Changing a nanobody against a NIPSNAP protein

The surface this nanobody covers is part beta sheet and part helix, with greasy and aromatic side chains lying close to charged ones. It belongs to a NIPSNAP domain-containing protein from Actinomycetota, and the target sequence may be just one domain of that protein. All structures and binding outcomes here are computed, not measured.

Target: MAIVQLRRYELVPGTMDDFVAWFPRIVPVRAQYGFEVLFAYADRERNEFTWAVRYDGDLAAYEAQLEVYNASPERAAVFEGQPQRVATMHLALVDPVA

Starting nanobody: QVQLAESGGGLVQPGGSLRLSCSASGGNKIIYEMGWYRQAPGKQRELVASIIEDEFIITNYADSVKGRFTISRDNVEKRVYLEMNNLKPEDTAVYYCNAESWSADYWGQGTQVTVSS

Predicted structure:
């Protein structure tokens, strides 16, 4: 059983380069807590950023681990001092097709 | 599982202000989005304002309330607030608190807001 979360962002205008430079710091922390980043890409024409994470487990296990991750000092360290670069955020749990 | 309790509704004159509060209790679900919807008689329920708290904090507002209403959240106490300023008769409705988890949506019982002379 696996949970996949799709994350779609519209960024604040002019912040894509800084966001792309910062974003890779998230990946090892996600992995440490069991969240595999499946892809991450920047759509520079639309100023949008889309990425997805996978967790091996059911929904209850996913929610429990997400709570642990959200409270983690490693996550907090990645976000420390960073301005808010995301203007709109769309989150969904999705089914892989291919 | 998650129980929502609204407060702060009432009768107010045009141009007045109200502050709605919603508390979430019970359950162990992760609530990633909370918000306020409203329903006037004979109309469909519509989003008023929402706040997503995940890796970022994002607020959304209906066009009809932008600049007059402010949504905020108290992360420690699992509460969400709606500050409503410069109220108009068309804001009259039952206001519902909503909370979304990854497995279910939760709704409060509603609180009446009436804007009348």
């Amino acid at each position: 059983m696996a949970i996949v979360q799709l994350r779609r962002y519209e960024l604040v205008p002019g912040t894509m380069d800084d966001f792309v430079a910062w974003f890779p710091r998230i990946v090892p922390v996600r992995a440490q807590y069991g969240f595999e980043v499946l892809f991450a890409y920047a759509d520079r024409e639309r100023n949008e950023f889309t990425w997805a994470v996978r967790y091996d487990g059911d929904l209850a296990a996913y929610e429990a681990q997400l709570e642990v991750y959200n409270a983690s000092p490693e996550r907090a360290a990645v976000f420390e001092g960073q301005p808010q670069r995301v203007a709109t955020m769309h989150l969904a749990l999705v089914d892989p097709v291919a | 599982q998650v129980q929502l309790a609204e407060s702060g509704g009432g009768l107010v004159q045009p141009g007045g202000s109200l502050r709605l509060s919603c508390s979430a209790s019970g359950g162990n679900k992760i609530i990633y989005e909370m918000g306020w919807y409203r329903q006037a008689p004979g109309k469909q329920r519509e989003l008023v304002a929402s706040i997503i708290e995940d890796e970022f904090i994002i607020t959304n507002y209906a066009d009809s309330v932008k600049g007059r209403f402010t949504i905020s959240r108290d992360n420690v106490e699992k509460r969400v607030y709606l500050e409503m300023n410069n109220l108009k008769p068309e804001d009259t409705a039952v206001y519902y608190c909503n909370a979304e988890s990854w497995s279910a949506d939760y709704w409060g019982q509603g609180t009446q807001v009436t804007v009348s002379s």

Residues are numbered sequentially along each chain, not by an antibody scheme. Each mutant is made from and compared with the template, meaning the best design so far. Changes are always to the nanobody, in its binding loops CDR1, CDR2 and CDR3.

What happens with Lys29 to Arg in CDR1 and Ile57 to Ser in CDR2? Lys29 only grazes the target's Glu63, while Ile57 hydrogen bonds through its backbone to the target's Gln84.

Result: The mutant comes out behind in the prediction. It has no reliable binding pose, and neither change can be singled out as the cause.

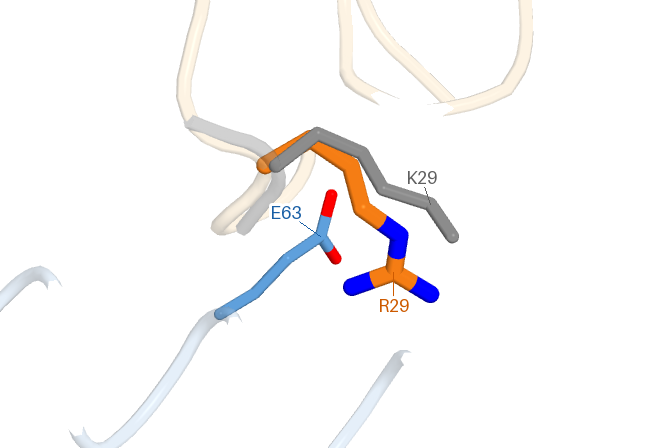
Lys29 to Arg near the target's Glu63, overlaid on the template's pose, with the old side chain gray, the new one orange and target residues blue. The close-ups each come from a single predicted structure, whose polar contacts are dashed; some don't hold up in repeat predictions, and the text doesn't count them.

How about Ile57 to Arg with Ser103 to Pro? Ile57 makes that backbone bond to Gln84, and Ser103, in CDR3, rests against the target's Leu59.

Result: The pair is predicted to be deleterious, and the nanobody's placement is uncertain. Either the added charge or proline's constraint on the backbone could be responsible.

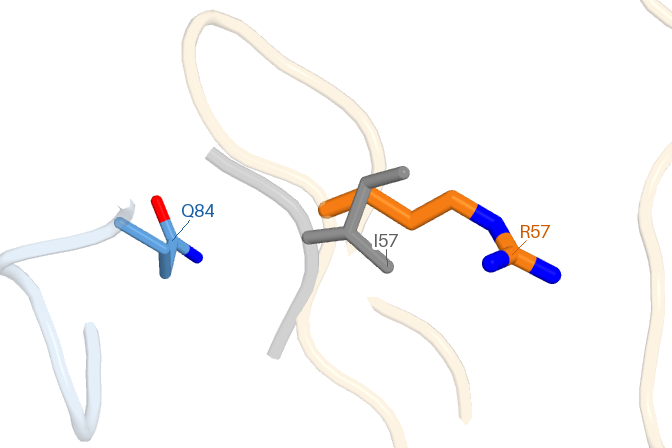
Ile57 to Arg beside the target's Gln84.

What do Ile52 to Gln and Phe56 to Glu do in CDR2? Ile52 touches the target's Met89, and Phe56 sits in a pocket formed by the target's Tyr9, Trp22, Phe79, Gln84, Val86 and Met89.

Result: This mutant is expected to be a weaker binder, with no dependable pose. Both changes put polar groups against greasy surface, which probably costs packing.

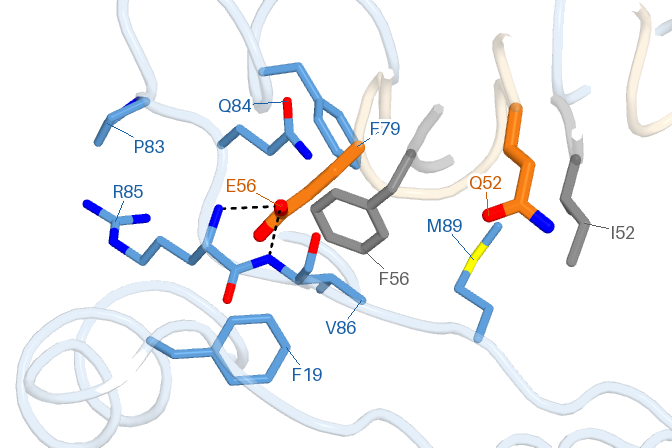
Ile52 to Gln and Phe56 to Glu, with target residues including Phe79, Val86 and Met89.

What about Asp54 to Met alone? This CDR2 aspartate forms a salt bridge with the target's Arg7, lies against Leu91, and hydrogen bonds through its backbone to Arg75.

Result: The mutant is inferior by the score and cannot be placed with confidence. Methionine cannot make the salt bridge, which may matter in this template.

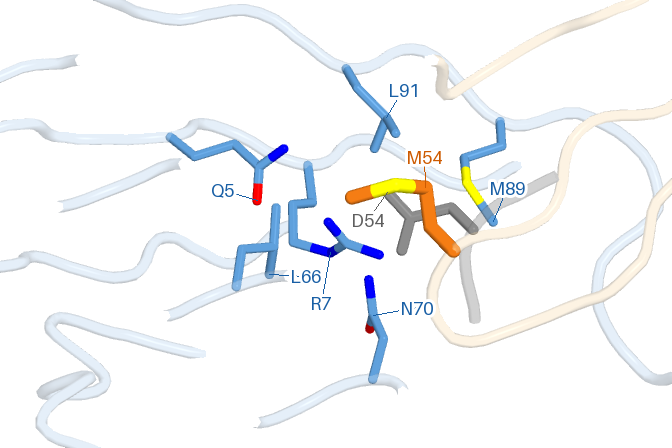
Asp54 to Met among the target's Arg7, Leu66 and Leu91.

How do Glu55 to Tyr and Phe56 to Leu fare? Glu55 forms salt bridges with the target's Arg30 and Arg75, hydrogen bonds to Tyr69, and touches Tyr69 and Phe79. Phe56 occupies the pocket next door.

Result: Together they are expected to hurt, and no trustworthy pose emerges. Losing the negative charge and losing the ring in the pocket are both plausible causes.

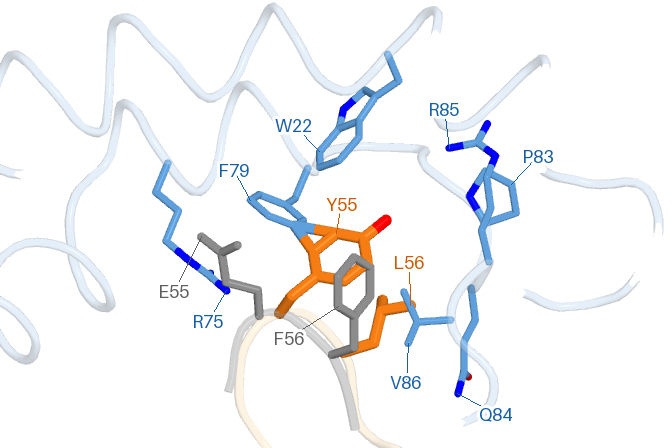
Glu55 to Tyr and Phe56 to Leu near the target's Trp22, Arg75 and Phe79.

What if Glu55 to Asp is paired with Ile57 to Val? Each shortens a side chain by a carbon. Glu55 pairs with the target's Arg30 and Arg75, and Ile57 bonds to Gln84.

Result: The mutant comes out ahead in the prediction, and both changes enter the template. Asp55 keeps those salt bridges and the Tyr69 hydrogen bond, and adds a bridge to Arg7. Val57 keeps the backbone bond, while the nanobody's Trp102 loses touch with the target's Tyr62. The shorter acid may sit better among the arginines, though this pair alone cannot show that.

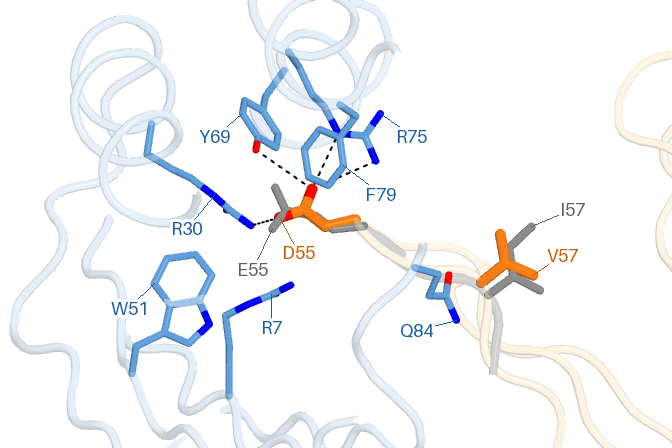
Glu55 to Asp and Ile57 to Val with the target's Arg7, Arg30, Arg75 and Gln84.

What comes of Ile52 to Leu with Trp102 to Phe? Ile52 leans on the target's Met89, and Trp102, in CDR3, covers Leu91, Ala92 and Leu93.

Result: This mutant is expected to be a stronger binder and becomes the template. Leu52 stays on Met89, and Phe102 lies against Tyr62 and Leu93. Elsewhere, the nanobody's Ile58 picks up Ala87, and Asp55 loses its bond to Tyr69. The smaller ring may fit better between helix and sheet, but the credit cannot be divided.

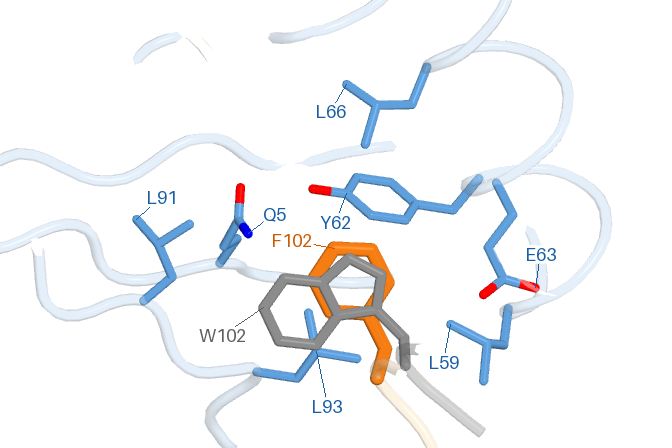
Trp102 to Phe among the target's Tyr62, Leu91 and Leu93.

Next, what about Asp54 to Ser and Val57 to Leu? Asp54 pairs with the target's Arg7 and touches Leu91, and Val57 holds the backbone bond to Gln84.

Result: The mutant falls far behind in the prediction, without a reliable pose. Serine offers neither a charge for Arg7 nor much surface for Leu91, although Leu57 may also contribute.

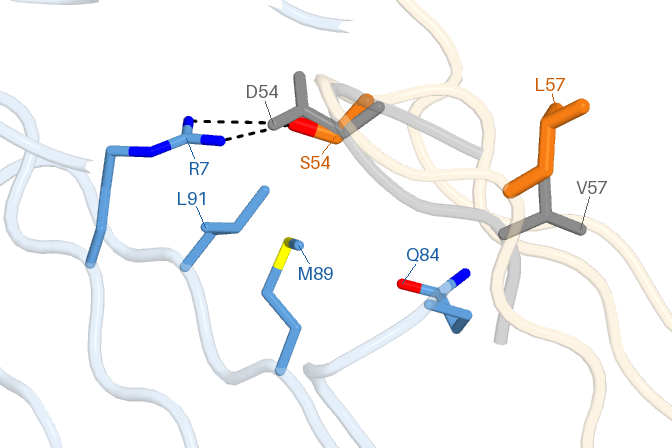
Asp54 to Ser and Val57 to Leu with the target's Arg7, Gln84 and Leu91.

What does Asp55 to Glu do by itself? Asp55 forms salt bridges with the target's Arg7, Arg30 and Arg75 and touches Phe79.

Result: The reversal is predicted to be deleterious. Glu55 regains Tyr69 and keeps Arg30 and Arg75, but loses Arg7. The charge is unchanged, so the site seems to prefer the shorter side chain.

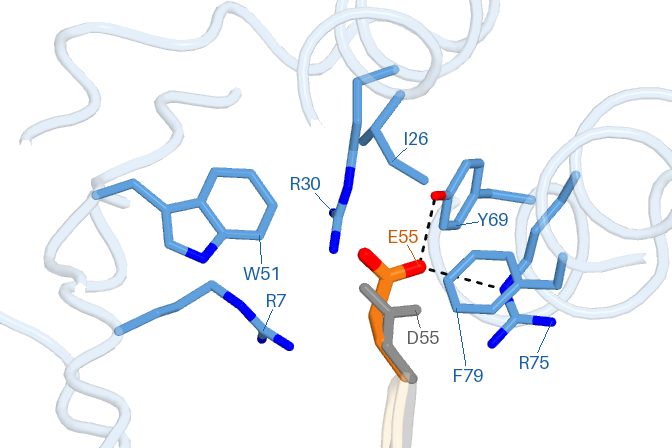
Asp55 to Glu among the target's Arg7, Arg30, Tyr69 and Arg75.

How does the template respond to Asp55 to Asn with Phe56 to Val? Asp55 faces the target's arginine cluster, and Phe56 fills the pocket lined by Trp22 and Phe79.

Result: A much weaker binder is expected, with no credible pose. Asparagine has aspartate's shape without its charge, and valine is far smaller than phenylalanine, so both sites probably suffer.

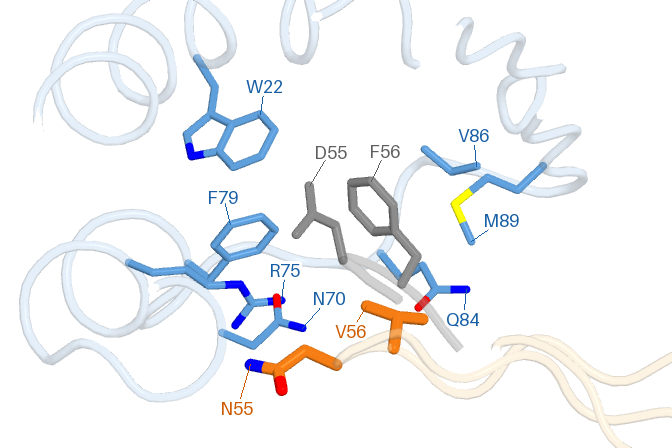
Asp55 to Asn and Phe56 to Val, overlaid on the template's pose, near the target's Trp22, Arg75 and Phe79.

What is the effect of Ile30 to Met? In CDR1, Ile30 lies along a target helix, touching Glu63, Leu66 and Glu67.

Result: The change is predicted to be roughly neutral, and the template keeps Ile30. Met30 touches Glu63 and Leu66 but not Glu67, while Asp55 gains hydrogen bonds to Tyr69 and Arg75. This spot appears to accept either greasy side chain.

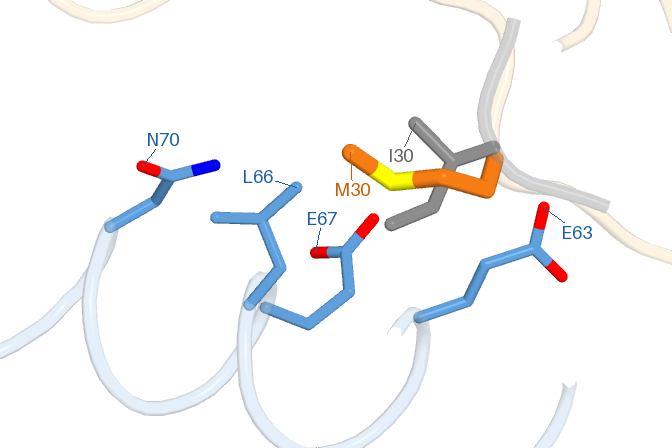
Ile30 to Met beside the target's Glu63, Leu66 and Glu67.

What if Tyr32 to Phe accompanies Asp55 to Glu? Tyr32, in CDR1, has no consistent contact with the target, while Asp55 bridges to Arg7, Arg30 and Arg75.

Result: By the score, the mutant is inferior. Phe32 makes no lasting contact either. Glu55 keeps all those salt bridges this time, Arg7 included, and adds hydrogen bonds to Tyr69 and Arg75. The contacts do not explain the loss, and they caution against crediting Arg7 alone for aspartate's advantage.

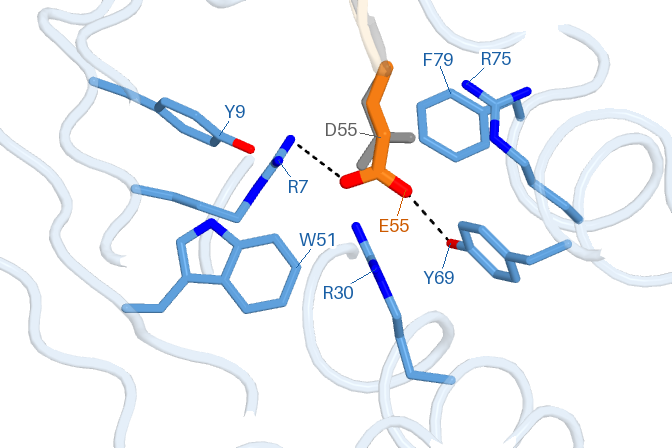
Asp55 to Glu with the target's Arg7, Arg30, Tyr69 and Arg75.

Where does Leu52 to Arg lead? Leu52 rests against Met89 on the target's sheet.

Result: The change is expected to hurt badly. Arg52 still touches Met89 and even hydrogen bonds to its backbone, and the nanobody's Phe56 reaches Phe19. A likely explanation is that the new bond does not repay the cost of bringing a charge onto a greasy patch.

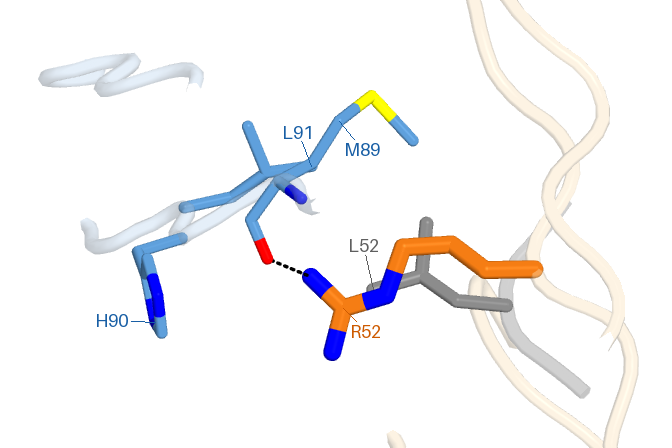
Leu52 to Arg beside the target's Met89, His90 and Leu91.

How about Asp55 to Glu with Phe56 to Gln? Asp55 engages the target's arginines, and Phe56 nestles against Tyr9, Trp22, Phe79 and their neighbors.

Result: The prediction puts this mutant far behind, and its pose is uncertain. Glu55 alone costs less and keeps a pose, so the polar glutamine in the pocket probably adds much of the damage.

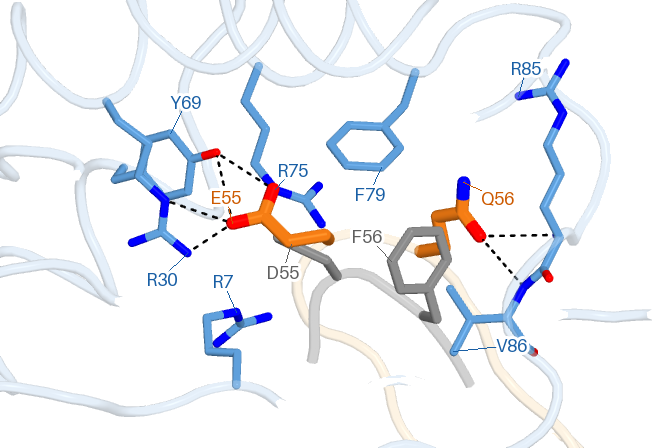
Asp55 to Glu and Phe56 to Gln near the target's Arg30, Arg75, Phe79 and Val86.

And Phe56 to Asn on its own? The ring being replaced contacts the target's Tyr9, Trp22, Phe79, Gln84, Val86 and Met89.

Result: This is predicted to be strongly deleterious, leaving no convincing pose. Here the loss belongs to position 56 alone. A small amide presumably cannot fill the pocket or pack against its aromatic walls.

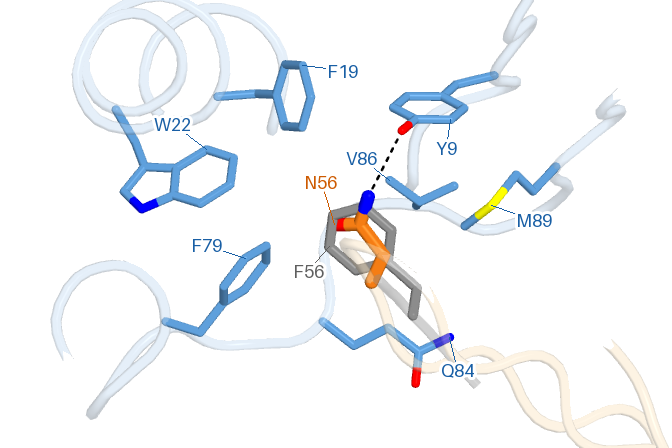
Phe56 to Asn among the target's Tyr9, Trp22, Phe79 and Met89.

What does Asp54 to Met do in the present template? Asp54 still forms a salt bridge with the target's Arg7 and touches Leu91.

Result: The mutant is superior by the score, and Met54 is carried forward. It packs against Arg7, Leu66 and Leu91, while the nanobody's Tyr32 gains Leu91 and Phe102 gains Gln5. The same change came out behind in the starting design, so context matters. Perhaps Asp55, which now pairs with Arg7, frees position 54 to trade charge for packing, though positions 52, 57 and 102 also differ.

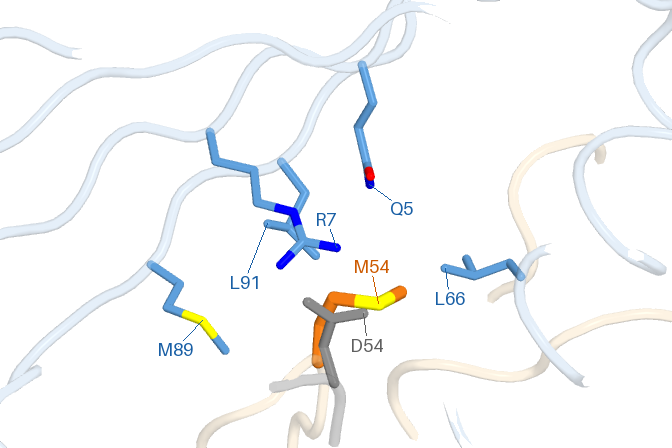
Asp54 to Met with the target's Gln5, Arg7, Leu66 and Leu91.

What follows from Ile30 to Pro? Ile30 touches the target's Glu63, Leu66 and Glu67, and now also hydrogen bonds to Glu63 through its backbone.

Result: The proline mutant is expected to be a weaker binder. Pro30 touches only Glu63, and the nanobody's Tyr32 loses Leu91. Proline has no backbone NH to donate and less reach along the helix, which may explain the decline.

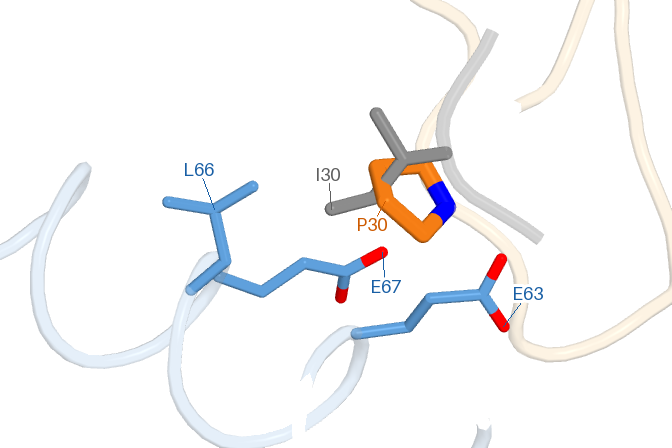
Ile30 to Pro beside the target's Glu63, Leu66 and Glu67.

What about Val57 to Ile with Ile58 to Val? Val57 makes the backbone bond to the target's Gln84, and CDR2 neighbor Ile58 lies across Val86, Ala87 and Met89.

Result: The two designs come out about level in the prediction, so the template stays. Ile57 keeps the bond, Val58 touches Ala87, Thr88 and Met89, and Phe56 gains Phe19. Similar branched side chains seem tolerated here, at least in this combination.

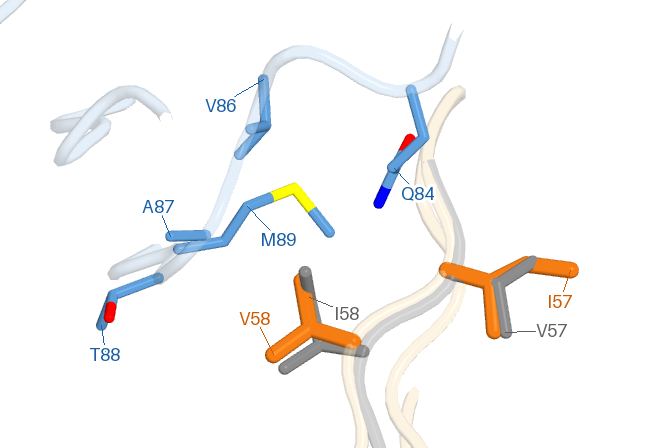
Val57 to Ile and Ile58 to Val along the target's Gln84, Val86, Ala87, Thr88 and Met89.

How do Ile58 to Asp and Phe102 to Tyr work out? Ile58 covers the target's Val86, Ala87 and Met89, while Phe102 contacts Gln5, Leu59, Tyr62, Glu63 and Leu93.

Result: The pair is expected to hurt severely, and the nanobody has no dependable pose. Each change adds polarity at a largely greasy contact, and either or both could be the cause.

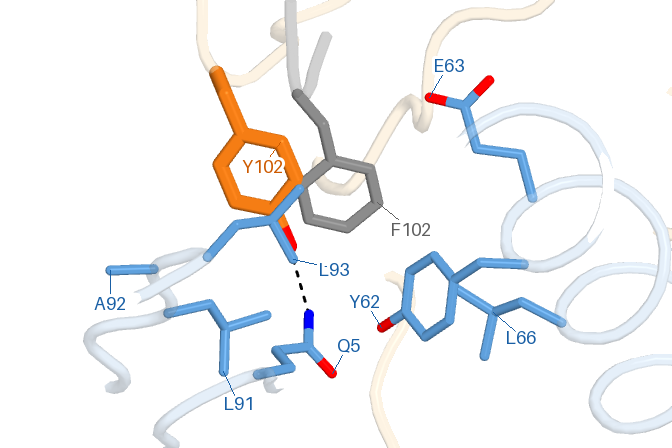
Phe102 to Tyr among the target's Gln5, Tyr62, Glu63 and Leu93.

The best design overall carries Ile52 to Leu, Asp54 to Met, Glu55 to Asp, Ile57 to Val and Trp102 to Phe. It comes out far ahead of the start in the prediction, with a confidently modelled interface.

Final nanobody: QVQLAESGGGLVQPGGSLRLSCSASGGNKIIYEMGWYRQAPGKQRELVASILEMDFVITNYADSVKGRFTISRDNVEKRVYLEMNNLKPEDTAVYYCNAESFSADYWGQGTQVTVSS

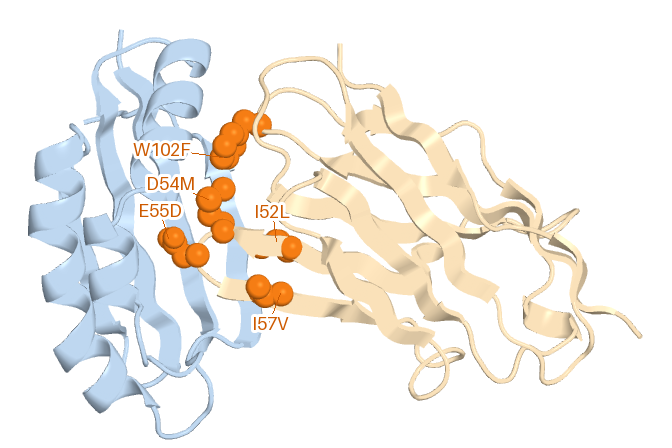
The final complex, with the target pale blue, the nanobody pale orange and the side chains that differ from the start as orange spheres.

What the predictions favor against this target centers on CDR2. Position 56 wants phenylalanine in the pocket around the target's Tyr9, Trp22 and Phe79, and position 55 wants a short acid facing Arg7, Arg30 and Arg75. Around them, the predictions favor greasy side chains: leucine at 52 on Met89, a branched residue at 58, and methionine at 54 against Leu66 and Leu91, although that last preference appears only alongside the other adopted changes. Position 57 holds Gln84 through its backbone with either valine or isoleucine. Beyond CDR2, the favored design has Phe102 between Tyr62 and Leu93, and Ile30 along the helix.

The clearest things to avoid are arginine at 52, a small polar residue at 56, proline at 30 and lengthening the acid at 55. Removing that acid's charge, shrinking Phe56 to an aliphatic residue, or making 58 or 102 more polar also looks unfavorable, though the evidence there comes only from paired changes.